# Minibinder variants against RecX

The target was regulatory protein RecX from Tepidimonas.

Target sequence: MRRLTRSEAAHDPHAPAEPGRTGRDGPSLRARALRLLARRDHTRTELAQRLAPYADDEAALQAVLDECAAKGWLDEQRAVEAHLHRRGQRLGAARLSAELRARGIDGEALAQARAWAEATEAQRAQAVWARRFGQPPHDVTERARQQRFLLARGFAPEVVRRVVPQVVDGGDGAPGDDG

Starting binder sequence: MTILDKTLLGLIKINHAINALLKEAIAEGGEDSPNAQYMRKVRKEFKKFAKKVIKIVAKYAKKARAQ

Predicted starting complex, target first:
Amino acid sequence: MRRLTRSEAAHDPHAPAEPGRTGRDGPSLRARALRLLARRDHTRTELAQRLAPYADDEAALQAVLDECAAKGWLDEQRAVEAHLHRRGQRLGAARLSAELRARGIDGEALAQARAWAEATEAQRAQAVWARRFGQPPHDVTERARQQRFLLARGFAPEVVRRVVPQVVDGGDGAPGDDG
Amino acid sequence: MTILDKTLLGLIKINHAINALLKEAIAEGGEDSPNAQYMRKVRKEFKKFAKKVIKIVAKYAKKARAQ
């Protein structure tokens, strides 16, 4: 429910619609779209979700989205690329794919994004490991802890095994095969 | 279209240009290349600037609605 009770205080429900594109309570739907797009690229579904609380109806929402797309301000491929670079600094390919699906990406576009995310996954996992730990584990318990950290971020198990270093200090009595 | 809207469109265009240059740097030297690192720093500073401009736009848009 929009705030202000605008319809309760200012508008007679039997009166003609007020002229103009917006109610009294803040930026127009278009202005909100431009502010969001000025910060970063969005998928159409993501922008729709973020604008929906402020739209008077579905037709008004679609009209703004159509205008943004026609003008090139809203572009699915740019948005997918921006998402992968923004989120991919911290997340594995499976997590990135799920986030893109939630933002309305499917079919060939999702397949291409997943392929890129998988091809770059080891490099990205290495960067995450280096920032968080930066040093080889002292023993198998620490190695398992480092691995769990990366697994929790959605990196594939085979990538995690390659990225987290082996125990090199001669470890105590623990086996070297926890994984 | 208002000058406030055109200001936001200017930010959108600059953001797209910065991201295109970052993509080019990554294609040439990889995600961790010096040029990619440089362009990420440029993008970070632009985002700080854009936040400030968006606040100015919001302030003046509110004044326009109050008229």
């Amino acid at each position: 429910m929009r705030r202000l009770t605008r319809s309760e205080a200012a508008h007679d429900p039997h009166a003609p619609a007020e002229p103009g594109r917006t109610g009294r309570d803040g930026p127009s739907l278009r202005a909100r779209a431009l502010r969001l797009l000025a910060r970063r690229d969005h998928t159409r579904t993501e922008l729709a979700q973020r604008l929906a609380p402020y739209a008077d109806d579905e037709a008004a929402l679609q009209a703004v989205l159509d205008e943004c797309a026609a003008k090139g301000w809203l572009d699915e491929q740019r948005a997918v690329e921006a998402h992968l670079h923004r989120r991919g600094q911290r997340l594995g390919a499976a997590r990135l794919s799920a986030e893109l699906r939630a933002r309305g990406i499917d079919g060939e576009a999702l397949a291409q994004a997943r392929a890129w995310a998988e091809a770059t996954e080891a490099q990205r996992a290495q960067a995450v490991w280096a920032r968080r730990f930066g040093q080889p584990p002292h023993d198998v318990t620490e190695r398992a802890r480092q691995q769990r950290f990366l697994l929790a971020r959605g990196f594939a198990p085979e990538v995690v095994r390659r990225v987290v270093p082996q125990v090199v200090d001669g470890g105590d009595g623990a086996p070297g095969d926890d994984g | 279209m208002t000058i406030l809207d055109k200001t936001l469109l200017g930010l959108i265009k600059i953001n797209h240009a910065i991201n295109a240059l970052l993509k080019e740097a990554i294609a040439e030297g990889g995600e961790d290349s010096p040029n990619a690192q440089y362009m990420r720093k440029v993008r970070k500073e632009f985002k700080k600037f854009a936040k400030k401009v968006i606040k100015i736009v919001a302030k003046y848009a509110k004044k326009a609605r109050a008229q």

All structures and effects on binding were computed, and none was measured by experiment.

Mutant 1. L8V shortened a leucine in the binder's first helix that lay against target L34 and R35. After this change, the predicted affinity was lower. The mutant could not be placed reliably on the target, so poorer reach by valine was only a possible explanation. The starting sequence remained the working design.

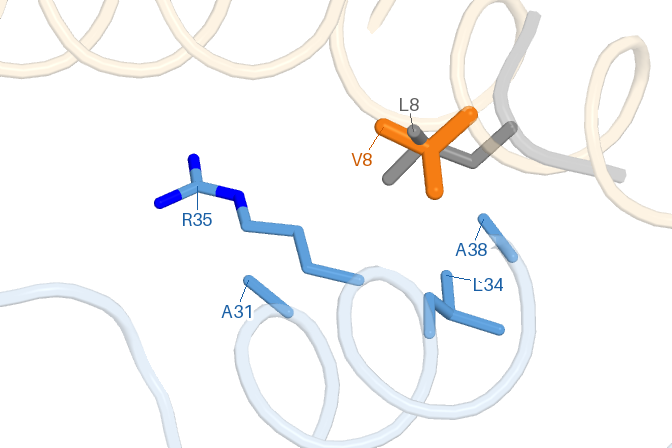
L8V near target A31, L34, R35 and A38, with the old side chain in gray, the new one in orange and target residues in blue. These views use one predicted model apiece and draw its polar contacts as dashes; the discussion ignores those that don't recur across predictions.

Mutant 2. N15R replaced a helix 1 asparagine that only grazed target R40 and D41. For predicted binding, the change was beneficial. The arginine hydrogen-bonded to the backbone of target L37 and A38, rested against R39 and R40, and formed a salt bridge with D41. Its length and charged tip probably reached acceptors that asparagine could not. N15R entered the working design.

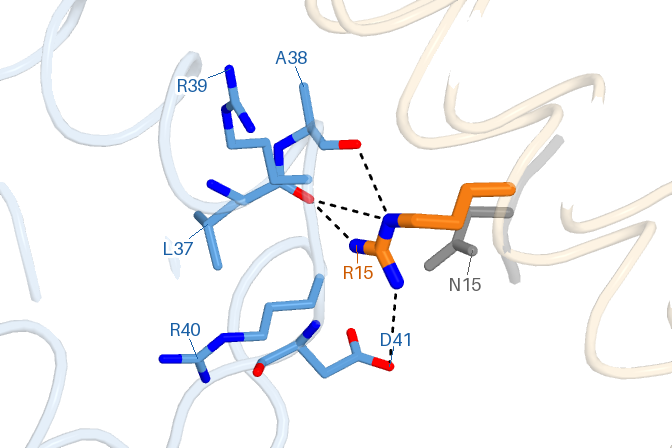
N15R beside target L37, A38, R39, R40 and D41.

Mutant 3. D5G removed a helix 1 side chain that formed a salt bridge with target R30 and touched L34. The change was a loss for modelled binding and was dropped. Glycine kept only a marginal contact with target L34. The cause could have been the missing contacts or glycine's tendency to loosen a helix.

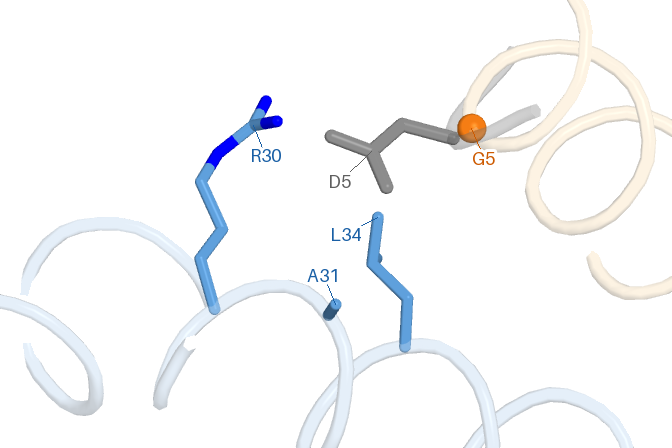
D5G with target R30, A31 and L34.

Mutant 4. L9F put an aromatic ring in place of a helix 1 leucine that touched target L34 and W73. It left a binder predicted to be weaker, and leucine stayed. Phenylalanine met the same two residues, and binder I12 gained contact with target W73. The contacts did not explain the loss, though the ring may have been too bulky.

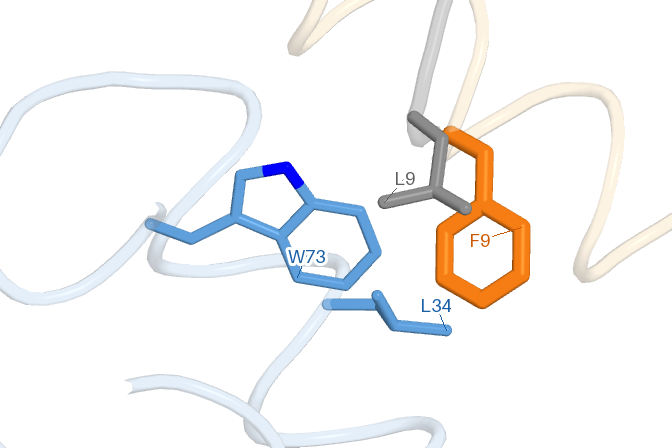
L9F next to target L34 and W73.

Mutant 5. L8V was tried again, now alongside binder R15, replacing the leucine that touched target L34 and R35. The computed affinity was far lower, and the change was discarded. The binder shifted, with valine meeting target L34 and W73. Binder L11 lost contact with target A38, binder R65 with target G26, and binder H16 lost its hydrogen bond to target R78. Leucine's length thus appeared to help seat the whole binder.

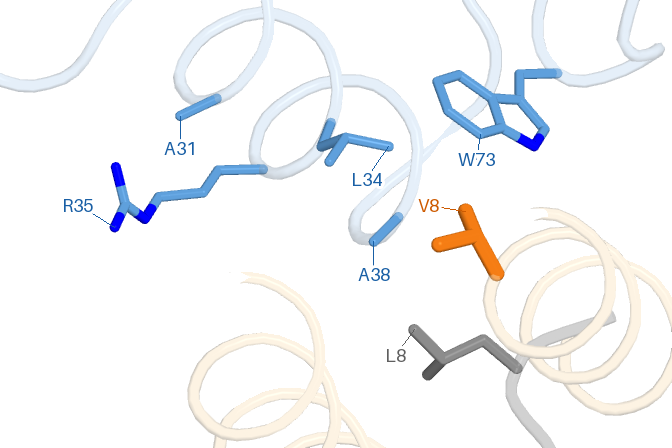
L8V with target A31, L34, R35, A38 and W73.

Mutant 6. R15V replaced the arginine that bonded to the backbone of target L37 and A38, lay along R39 and R40, and paired with D41. For predicted binding, this was highly detrimental, and arginine was retained. No dependable binding arrangement emerged, plausibly because a short, nonpolar side chain could supply neither the hydrogen bonds nor the salt bridge.

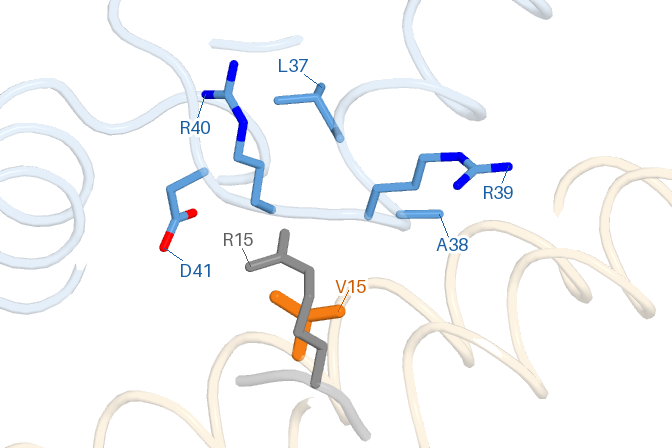
R15V beside target L37, A38, R39, R40 and D41.

Mutant 7. D5S put a small polar residue in place of the aspartate that paired with target R30 and touched L34. The change was binding-neutral in the prediction and was not adopted. Like glycine, serine lost the salt bridge and only brushed target L34. This suggested that the bridge was dispensable and that glycine's cost came from backbone flexibility.

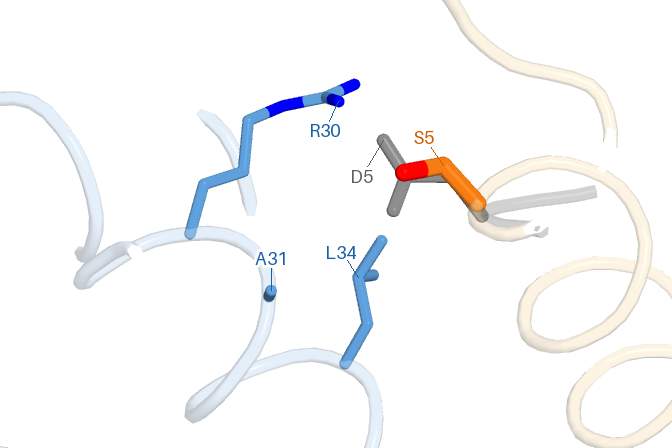
D5S near target R30, A31 and L34.

Mutant 8. L9V trimmed the leucine lying against target L34 and W73. It left a binder predicted to be stronger. Valine kept both contacts, and binder I12 came to touch target W73. That extra contact had also appeared with L9F, so the likelier reason was that a compact side chain fitted this spot better. L9V joined N15R in the working design.

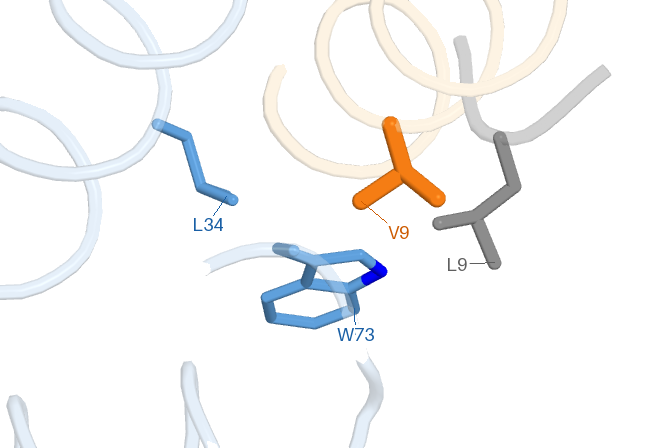
L9V with target L34 and W73.

Mutant 9. V57E introduced a negative charge on helix 2, where valine had scarcely reached target R35. The expected affinity was about the same. Glutamate formed a salt bridge with target R35 and binder D5 regained one with target R30, while binder I54 lost contact with target A38. These effects may have cancelled, or the ion pairs may have added little in water. The working design kept valine.

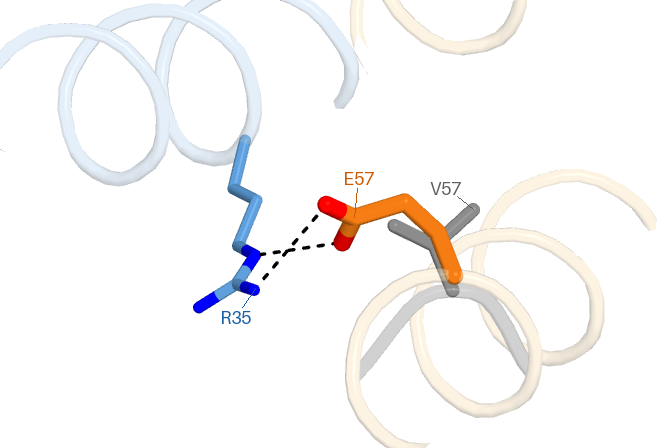
V57E next to target R35.

Mutant 10. K23Y replaced a helix 1 lysine that formed a salt bridge with target E81. For modelled binding, the change was roughly neutral, and it was not kept. Tyrosine lay against target E81 and H85. Binder I26 and E31 gained contacts with target H85 and Q89, respectively, and binder D5 paired with target R30. The added contacts perhaps just offset the lost lysine bridge.

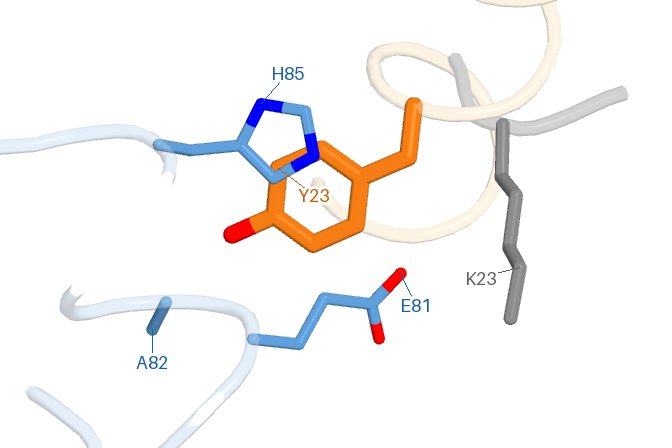
K23Y near target E81, A82 and H85.

Mutant 11. I54D put an acid in place of a helix 2 isoleucine that rested on target A38 and R39. The change was computed to be about binding-neutral, so isoleucine stayed. Aspartate formed a salt bridge with target R35, and binder R65 no longer sat near that like charge. Better electrostatics seemed to have been traded for nonpolar contact.

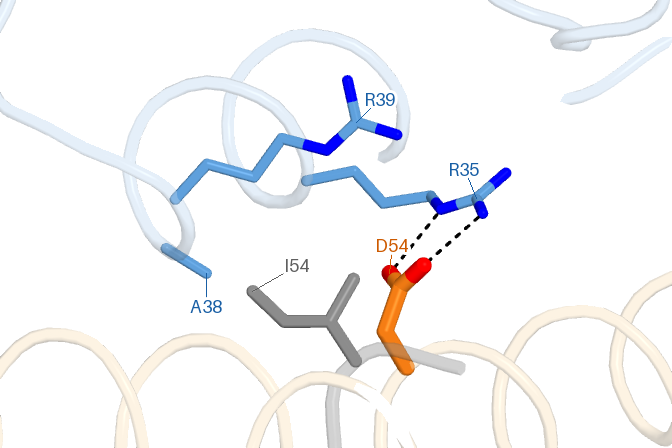
I54D with target R35, A38 and R39.

Mutant 12. I12M exchanged the helix 1 isoleucine touching target L37, A38 and W73 for a longer, flexible residue. It left an about equally good binder in the prediction and was not adopted. Methionine kept those contacts and added target L34. Binder L8 gained target A38, but binder L11 lost it and binder V9 lost target L34. Packing was apparently redistributed without being improved.

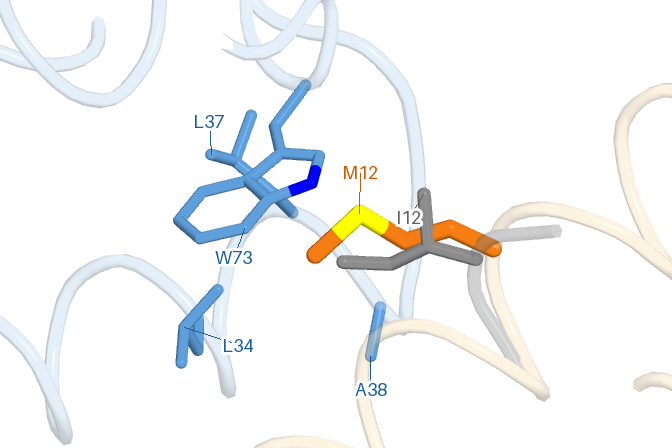
I12M among target L34, L37, A38 and W73.

Mutant 13. I12L moved the branch point of the same isoleucine, which lay on target L37, A38 and W73. The predicted affinity was essentially unchanged, and isoleucine was retained. Leucine touched target L37 and W73 but not A38. Together with I12M, this suggested that the site tolerated several shapes of aliphatic side chain.

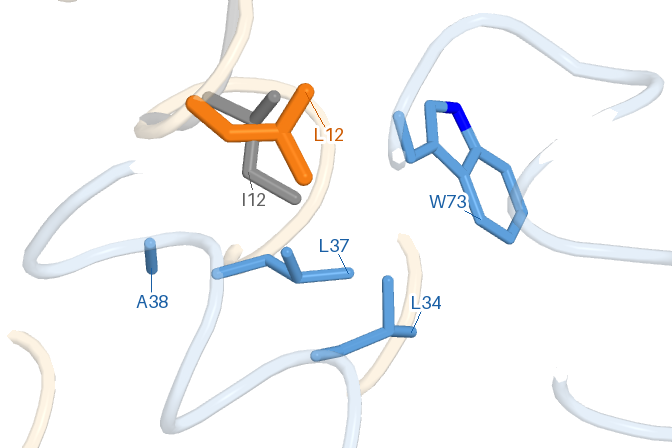
I12L among target L34, L37, A38 and W73.

Mutant 14. V9M lengthened the side chain in contact with target L34 and W73. For computed binding, the change was detrimental, and valine stayed. Methionine had the same partners, so the contacts alone gave no explanation. The result did fit a preference for compactness, since leucine and phenylalanine also ranked below valine.

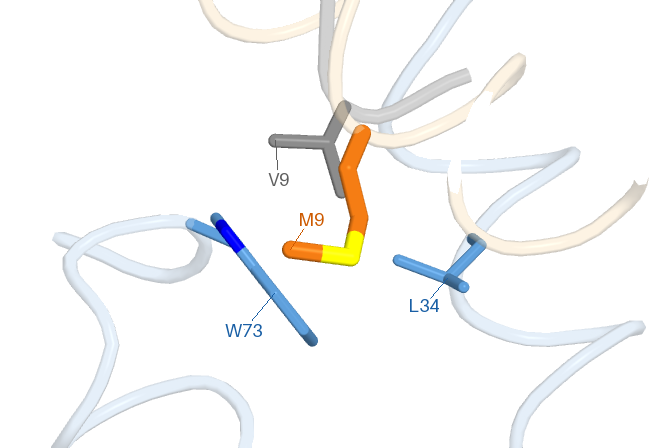
V9M beside target L34 and W73.

Mutant 15. H16R replaced a helix 1 histidine that hydrogen-bonded to target D41 and R78 and leaned on R78. The change was close to binding-neutral in the model and was not carried forward. Arginine still touched target R78, but it lost both hydrogen bonds and brought two positive charges together. The contacts did not show why this was tolerated.

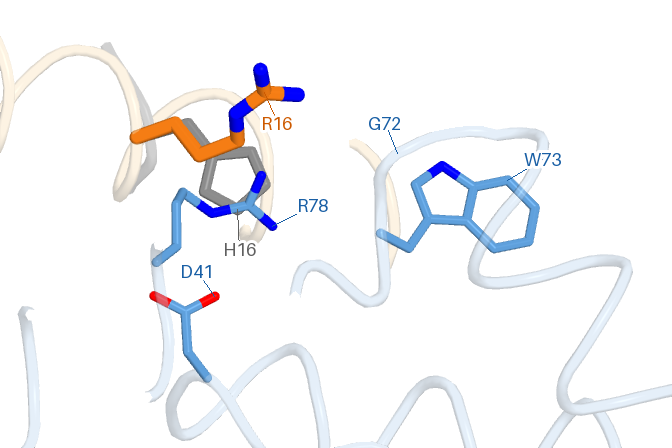
H16R with target D41, G72, W73 and R78.

Mutant 16. A20D added an acid on helix 1, where alanine had made no consistent contact with the target. It left a binder expected to be stronger. Aspartate formed a salt bridge with target R78, while binder H16 lost a hydrogen bond to that residue. The charged partner probably suited the arginine better. A20D entered the working design.

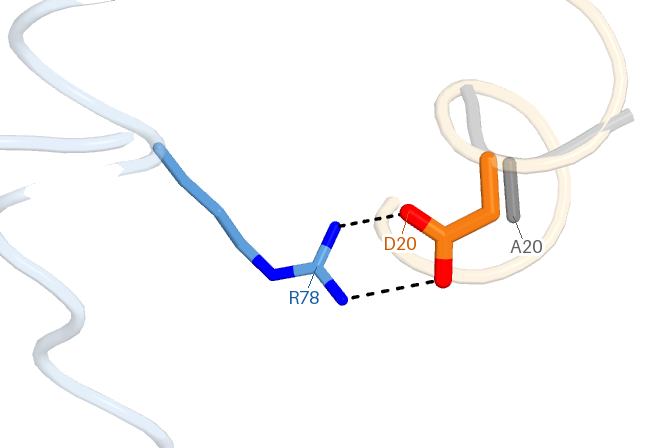
A20D next to target R78.

The best design overall carried N15R, L9V and A20D. It was predicted to bind far better than the start, and its interface was modelled with confidence.

Final binder sequence: MTILDKTLVGLIKIRHAINDLLKEAIAEGGEDSPNAQYMRKVRKEFKKFAKKVIKIVAKYAKKARAQ

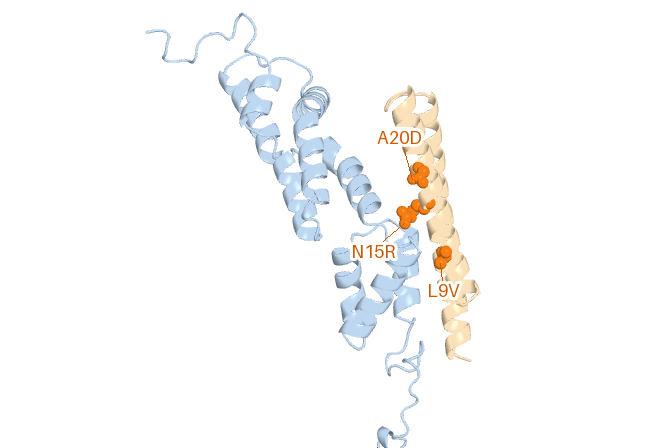
The whole final complex, with the target in pale blue, the binder in pale orange and the side chains changed by L9V, N15R and A20D as orange spheres.

Overall, the predictions favored a binder whose first helix laid nonpolar side chains over target L34, L37, A38 and W73. This meant leucine at binder position 8, a compact valine at 9, and isoleucine, leucine or methionine at 12. Further along that helix, they favored arginine at 15, to engage target D41 and the nearby backbone, and aspartate at 20, to pair with target R78.

Other salt bridges seemed to matter less. Acids at binder positions 54 and 57 paired with target R35 for no net predicted gain, while serine at binder position 5 and tyrosine at 23 gave up bridges at no clear cost. Position 16 accepted histidine or arginine, although this was tested only before A20D. The predictions argued against valine at binder positions 8 and 15, larger side chains at 9, and glycine at 5.